The surface covered by this nanobody (VHH) spans a helix, several strands and a neighbouring loop of its target, regulator of ribonuclease activity B from Luteibacter. The binder's CDR2 rests on the helix, while CDR3 reaches from there across the strands. All structures and binding changes here are computed predictions, not measurements.

Target sequence: MSIVDELVSTVSADIDLLRIRDGQGNVFAHRRPVDFVFVTESEPQATNVAGFLADYRYADTSVTPVNGEFRVVATIVMSVEQQELLAVSGFMRCIAALFTVTYDGWGAPVVKSAS

Starting binder: QVQLQESGGGLVQAGGSLRLSCTTSGFTEDPNSMSWFRQAPGEEREFVGAIISDVGYTDYADSVKGRFTISRDNAKNTFYLQMNSLKTEDTAVYYCAKNPFDGFYRRAESFDYWGQGTQVTVSS

The predicted pose of the binder on its target:
Amino acid sequence: MSIVDELVSTVSADIDLLRIRDGQGNVFAHRRPVDFVFVTESEPQATNVAGFLADYRYADTSVTPVNGEFRVVATIVMSVEQQELLAVSGFMRCIAALFTVTYDGWGAPVVKSAS
Amino acid sequence: QVQLQESGGGLVQAGGSLRLSCTTSGFTEDPNSMSWFRQAPGEEREFVGAIISDVGYTDYADSVKGRFTISRDNAKNTFYLQMNSLKTEDTAVYYCAKNPFDGFYRRAESFDYWGQGTQVTVSS
């Protein structure tokens, strides 16, 4: 799969998840912690991508060893309005390609209107 | 503490069916989603499928599409994996997995919470 195909697939998956959030009553403009998840077999590359994102203040990052691999979670407090979410998720996909790690997607809490 | 527990595994002949259950406890709020994975001997854990139940969304790995169905019983706080037309290559330990927040994760390494697994063995 080409990097362009991966970016298109990423956009498609992100839009699908945002549509799911809309069905759940999510208020997109509210800021919440959004976790972007990377996985790699290479501890040096996990450290490198985590360091890059943290040093340049793109995200708070953590690296966790998981079953012989390494999970990097990059957390950004942000809205999940489509333009903002797609831009950040696309950036993370490109970072994964540049560091030769796997980008597995994002997750965040649903934030509903106050009752 | 958060706990996931799978059940319903066993020995079945090819072409047969099994239903697995994933019971949840210890979550602050009842989970709305669940992912299923499986691991054959000597292999990595592979994605089987996922559900986001309040909107009726399901997704499946290509290898199981049309044969496996994921569902939820809200009253029992239990998720199900219905496996039909089983093949010998479906032999594996099956796990349910969850993160605190819903997301579209397909790598086993992306998940925080796991059950202990339940063995499914399909004989020819």

Residues are numbered sequentially along each chain, not by an antibody scheme. Every substitution is in the binder, and each mutant is compared with the parent, the best design up to that point.

Binder N32 grazes target Q24, and binder D102 has a backbone hydrogen bond with target R21. Is predicted binding weaker or stronger with N32K+D102L?

Result: Weaker. The mutant cannot be placed reliably on the target, so its contacts are unknown and neither substitution can be singled out.

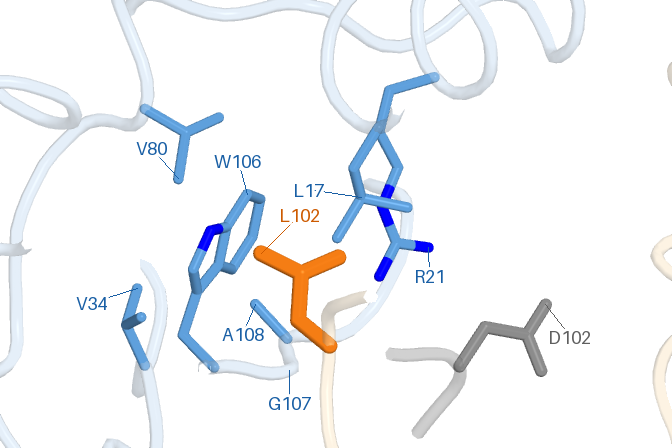
D102L is overlaid on the parent's pose near target R21 and A108, with the old side chain gray, the new one orange and target residues blue. Each close-up shows one of several predicted models, with close polar atoms joined by dashes; some don't hold up in repeat predictions, and the text doesn't count them.

Binder V55 lies against target I20 and G23. Would the V55A mutant be expected to bind better or worse than the parent?

Result: Neither; about the same, and the parent stays. Alanine keeps target I20 but loses G23, while CDR3 gains some contacts and sheds others. Valine's extra bulk seems dispensable.

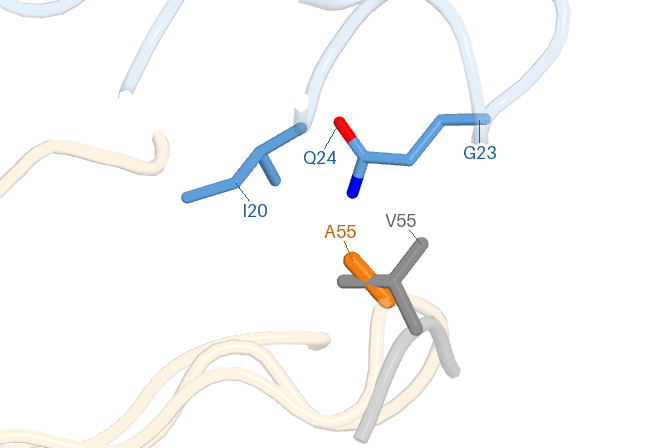
V55A is shown with target I20, G23 and Q24.

Binder S110 hydrogen-bonds to target D104, and binder F111 brushes target R71. Where does S110A+F111Y stand relative to the parent in predicted binding?

Result: Far behind, with no dependable binding pose. Alanine lacks the hydroxyl that can bond to the target's carboxylate, a plausible cost, but the tyrosine may contribute too.

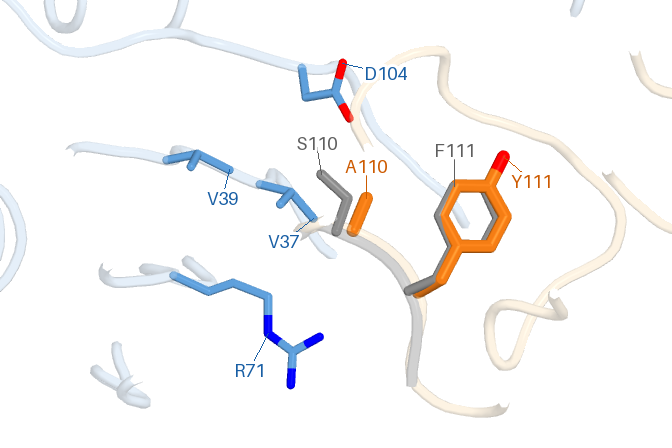
S110A+F111Y is overlaid on the parent's pose beside target R71 and D104.

Binder Y57 rests on target I20, and binder F101 on target A108 and P109. Claim: Y57T+F101L is a better predicted binder than the parent. Agree or disagree?

Result: Disagree; it is predicted to bind worse, and its placement is uncertain. Replacing both aromatic rings may leave nonpolar surface less well covered, though their shares cannot be separated.

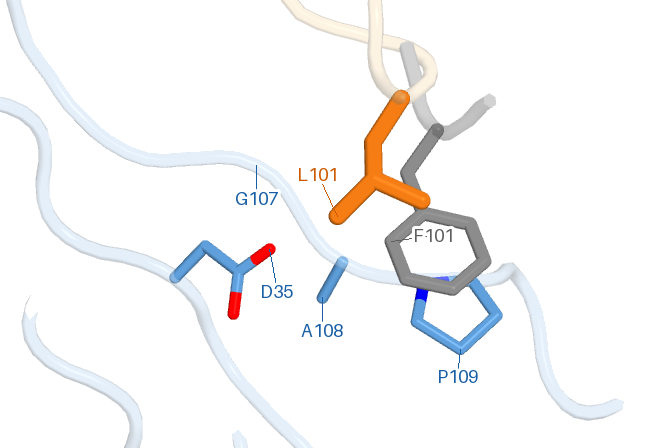
F101L is shown with target D35, A108 and P109.

Binder F101 contacts target A108 and P109, while binder Y105 lies across target V37, D104, G105 and W106 and hydrogen-bonds to the G107 backbone. Is modelled complex formation favoured or disfavoured by F101I+Y105A?

Result: Strongly disfavoured. No trustworthy pose emerges. Losing the tyrosine's broad packing and its hydroxyl is a likely cause, although this pair does not isolate it.

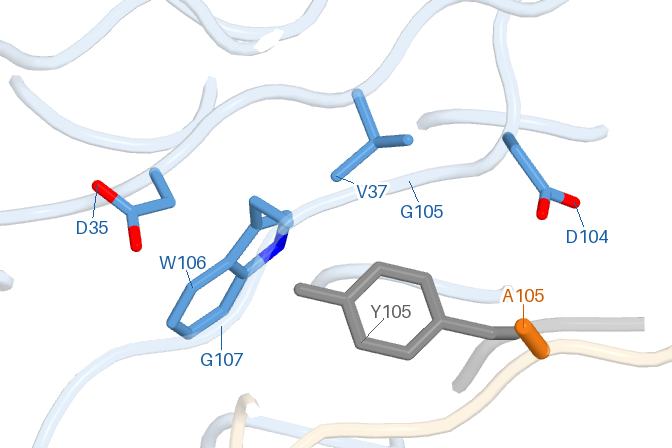
Y105A is shown with target V37, D104, G105, W106 and G107.

Binder F111 has only a glancing contact with target R71. Is F111G predicted to be a better binder, a worse binder or equivalent?

Result: A much worse binder, with no settled pose. So light a contact does not explain the loss. The ring may support the shape of CDR3, which flexible glycine could loosen.

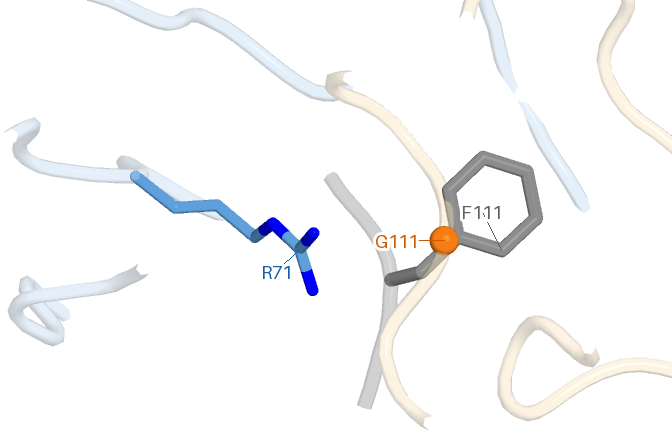
F111G is shown beside target R71.

Binder D54 sits against target Q24 and hydrogen-bonds to it. Weaker or stronger in the prediction: the binder with D54A?

Result: Weaker. Its position on the target is unresolved, but a methyl group cannot accept a hydrogen bond or supply aspartate's charge, and either loss could matter.

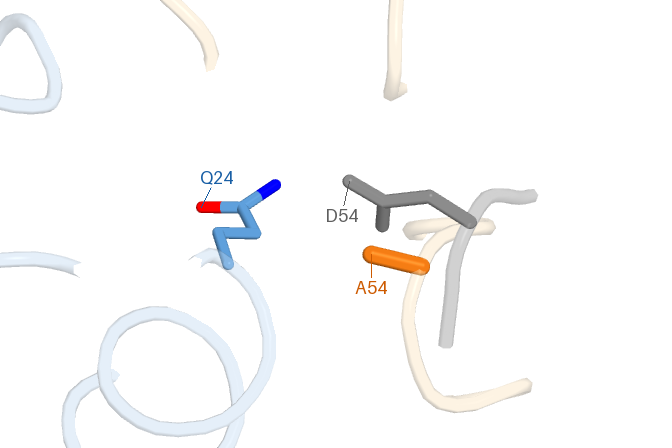
D54A is shown beside target Q24.

Binder D102 has a backbone hydrogen bond with target R21. Binder E109 has one with target R71 and lies against V39, V66 and the like-charged E69. Would D102E+E109A be expected to bind better or worse than the parent?

Result: Far better, and it becomes the parent. Binder A109 keeps the packing and backbone bond without the negative charge. Binder E102 retains its bond to target R21 and adds a backbone-to-backbone bond with A108, while binder V55 and F104 lose some helix contacts. Relief of repulsion from target E69 is a plausible reason, but neither substitution is tested alone.

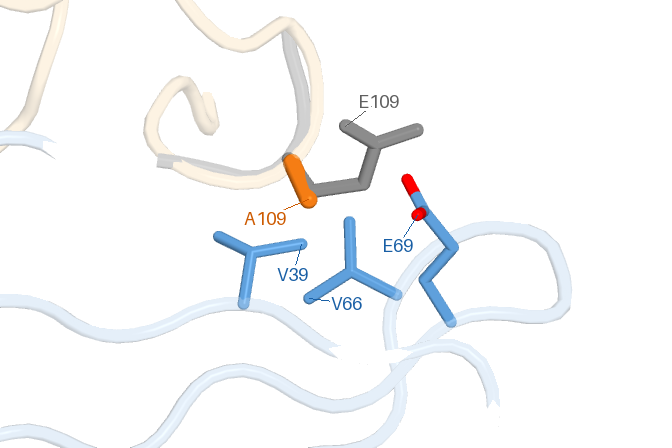
E109A is shown with target V39, V66 and E69.

In this parent, binder F101 leans on target D35. Where does F101Y stand relative to the parent in predicted binding?

Result: Level, so it is not carried forward. Tyrosine only skims target D35, G107 and A108, suggesting that the added hydroxyl is tolerated but finds little to do.

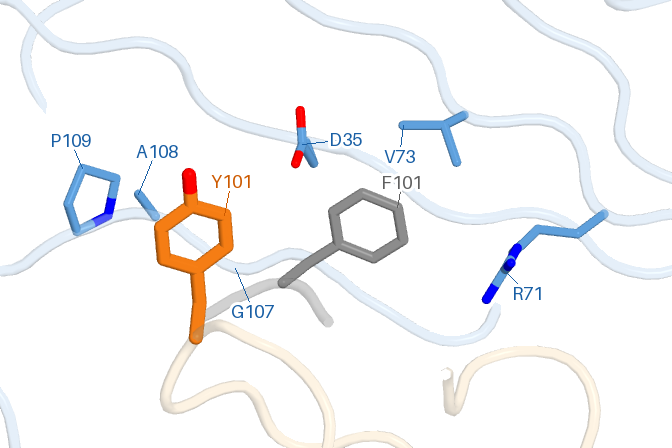
F101Y is shown with target D35, G107, A108 and P109.

Binder D54 still hydrogen-bonds to target Q24. Claim: D54N improves predicted binding. Agree or disagree?

Result: Disagree; predicted binding is worse. Asparagine both bonds to and rests against target Q24, so the contacts do not explain the drop. Together with D54A, this hints that the carboxylate itself matters.

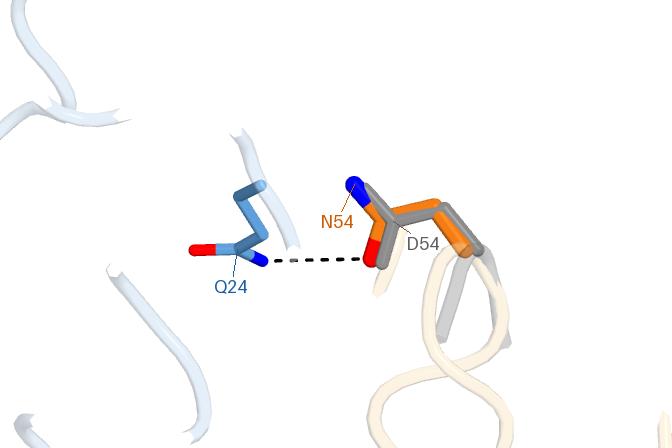
D54N is shown beside target Q24.

Binder P100 makes no consistent contact with the target. Is modelled complex formation favoured or disfavoured by P100E?

Result: Neither, and the parent is retained. Glutamate also finds no lasting partner, which may explain the tolerance. Binder F104 regains contact with target D16 and L17 without a net benefit.

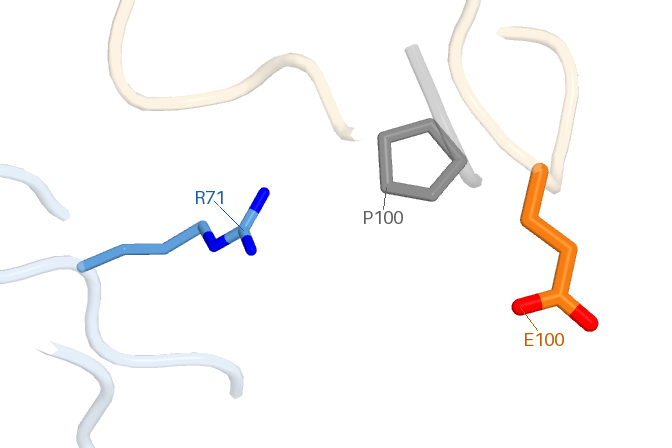
P100E is shown with target R71.

Binder E102 has backbone hydrogen bonds with target R21 and A108, and binder F111 just reaches target R71. Is E102S+F111I predicted to be a better binder, a worse binder or equivalent?

Result: A worse binder. Serine keeps both bonds, and isoleucine adds a backbone bond to target R71. Binder V55 regains target I20, while binder Y105 loses target G105. These shifts offer no clear explanation, though a need for the ring at binder position 111 would also fit F111G.

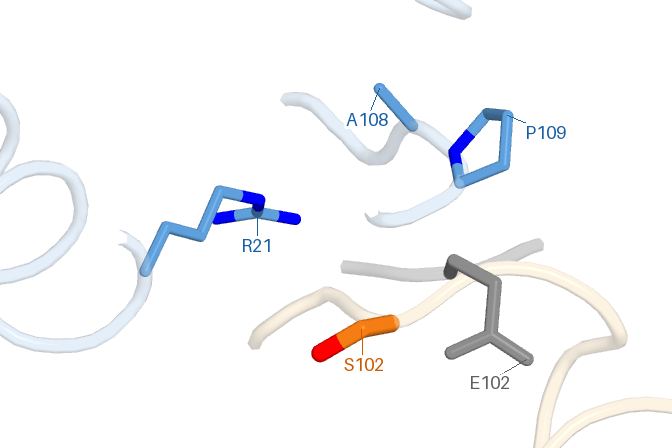
E102S is shown with target R21, A108 and P109.

Binder G103 lightly touches target R21, W106 and G107. Binder A109 nestles against target V39, V66 and E69, with a backbone bond to R71. Is predicted binding weaker or stronger with G103S+A109Y?

Result: Much weaker, and the complex has no reliable arrangement. Both substitutions add bulk close to the target, so crowding at either site is possible, as is a need for glycine's backbone freedom.

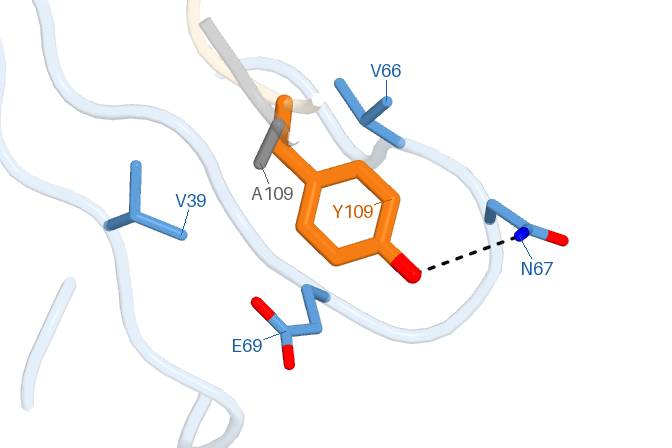
A109Y is shown with target V39, V66, N67 and E69.

Binder Y57 covers target I20 on the helix. Would Y57E be expected to bind better or worse than the parent?

Result: Worse. Glutamate still reaches target I20, but a charged side chain is probably a poorer partner for isoleucine than a broad aromatic ring. That reading also fits the earlier mutant containing Y57T.

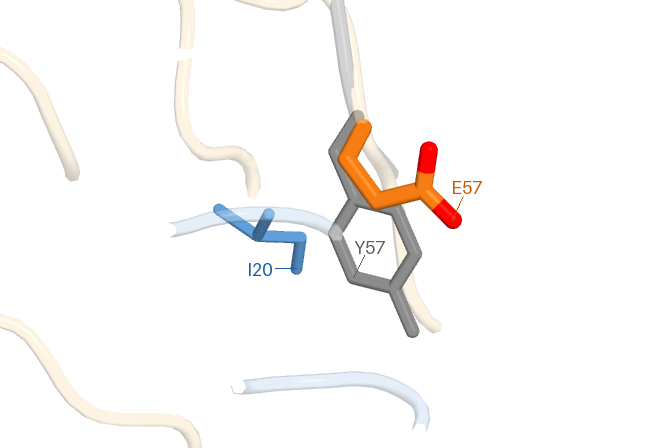
Y57E is shown beside target I20.

Binder S110 hydrogen-bonds to target D104 and has a backbone bond with R71. Where does S110D stand relative to the parent in predicted binding?

Result: Far behind, without a credible pose. Aspartate replaces a hydrogen-bond donor with a negative charge that probably repels target D104. Both mutants lacking this serine fare poorly, consistent with a role for its hydroxyl.

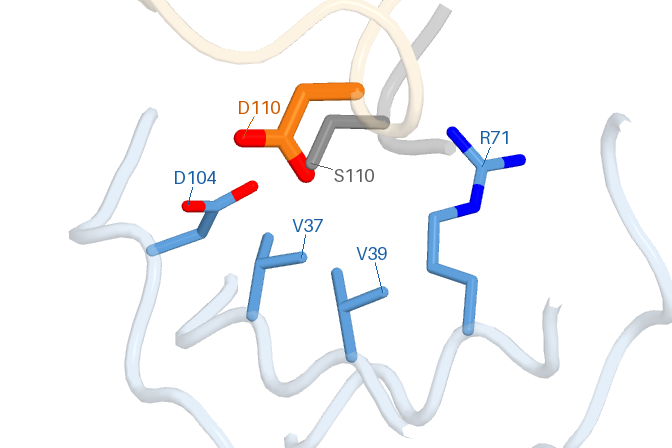
S110D is shown with target V37, V39, R71 and D104.

Binder F104 now makes only marginal contact with target L17, D104 and W106. Claim: F104L is a better predicted binder than the parent. Agree or disagree?

Result: Agree, it is predicted to bind better and becomes the parent. Leucine settles against target L17. Its smaller, branched side chain may fit beside the helix more easily than a rigid ring.

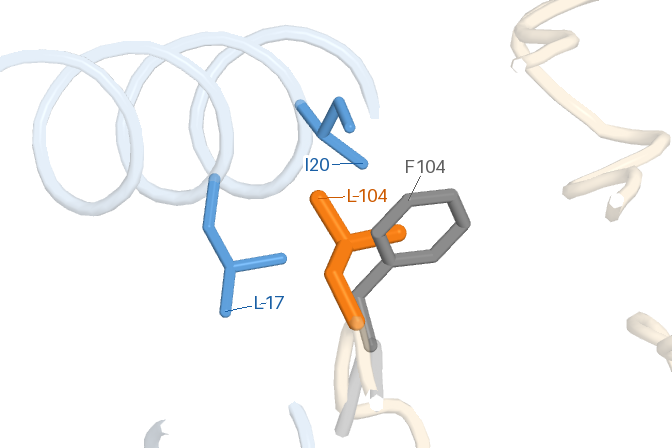
F104L is shown with target L17 and I20.

Binder L104 sits against target L17. Is modelled complex formation favoured or disfavoured by L104W?

Result: Strongly disfavoured. Tryptophan keeps the contact with target L17 and even adds a backbone-to-backbone bond with W106, so contacts alone do not account for it. The order of leucine, then phenylalanine, then tryptophan suggests that bulk is costly here.

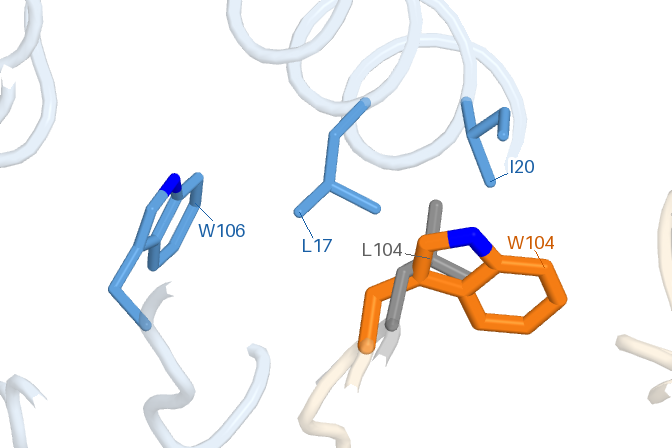
L104W is shown with target L17, I20 and W106.

Binder A109 touches target V39, V66 and E69 and has a backbone bond with R71. Is A109D predicted to be a better binder, a worse binder or equivalent?

Result: A much worse binder. Those contacts persist, but a negative charge again lies near target E69, and binder R107 loses a hydrogen bond to target T102. Repulsion is the likely cause, in keeping with the gain from the pair that included E109A.

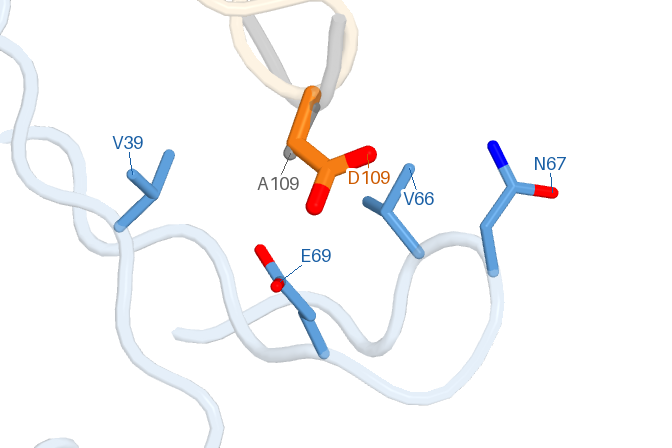
A109D is shown with target V39, V66, N67 and E69.

Binder I52 rests against target I20. Weaker or stronger in the prediction: the binder with I52F?

Result: Stronger, and the substitution is kept. Phenylalanine spans target L17 as well as I20, and binder F101 gains a backbone-to-backbone bond with target A108. The larger ring probably buries more of the helix's nonpolar face.

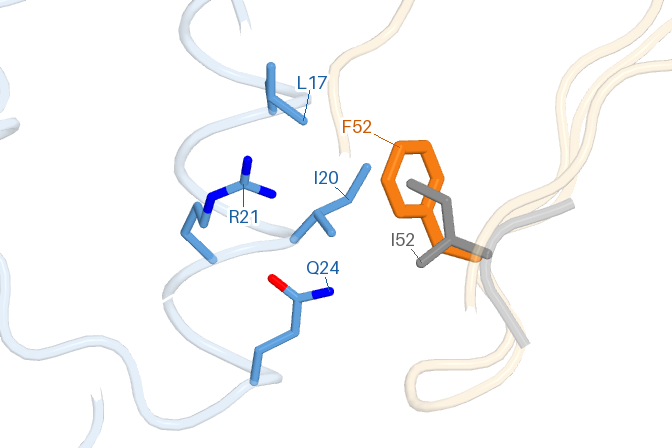
I52F is shown with target L17, I20, R21 and Q24.

The best design overall is I52F+D102E+F104L+E109A. It is predicted to bind far better than the starting nanobody, and its interface is modelled with confidence.

Final binder: QVQLQESGGGLVQAGGSLRLSCTTSGFTEDPNSMSWFRQAPGEEREFVGAIFSDVGYTDYADSVKGRFTISRDNAKNTFYLQMNSLKTEDTAVYYCAKNPFEGLYRRAASFDYWGQGTQVTVSS

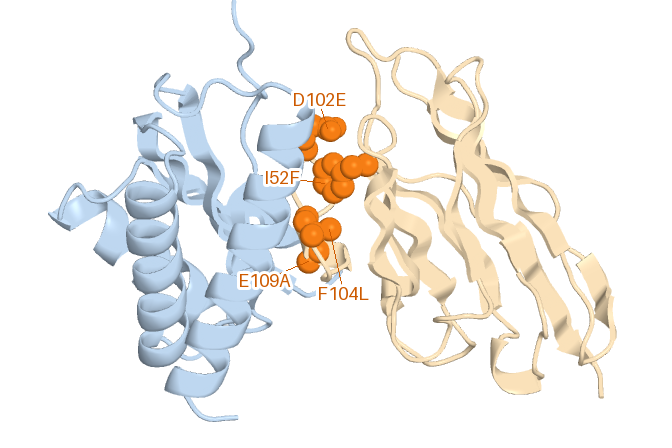
The final complex is shown with the target pale blue, the binder pale orange and the side chains of I52F+D102E+F104L+E109A as orange spheres.

On the helix, the predictions favour nonpolar cover of the appropriate size over target L17 and I20: aromatic rings at binder positions 52 and 57, but leucine at 104. Beside target Q24, they prefer aspartate at binder position 54 to either alanine or asparagine.

On the strands, binder Y105 supplies broad aromatic packing, and binder R107 and D112 form salt bridges with target E69 and R71 respectively, although none is tested alone. The predictions favour small, uncharged alanine at binder position 109 and serine at 110, whose hydroxyl suits target D104. Near target R21 and the loop, binder positions 101 and 102 provide backbone hydrogen bonds, with phenylalanine and tyrosine doing about equally well at 101.

The changes to avoid in the binder, by these predictions, are negative charge at positions 57, 109 or 110, tryptophan at 104, and removal of the F111 ring, which appears to matter despite scarcely meeting the target.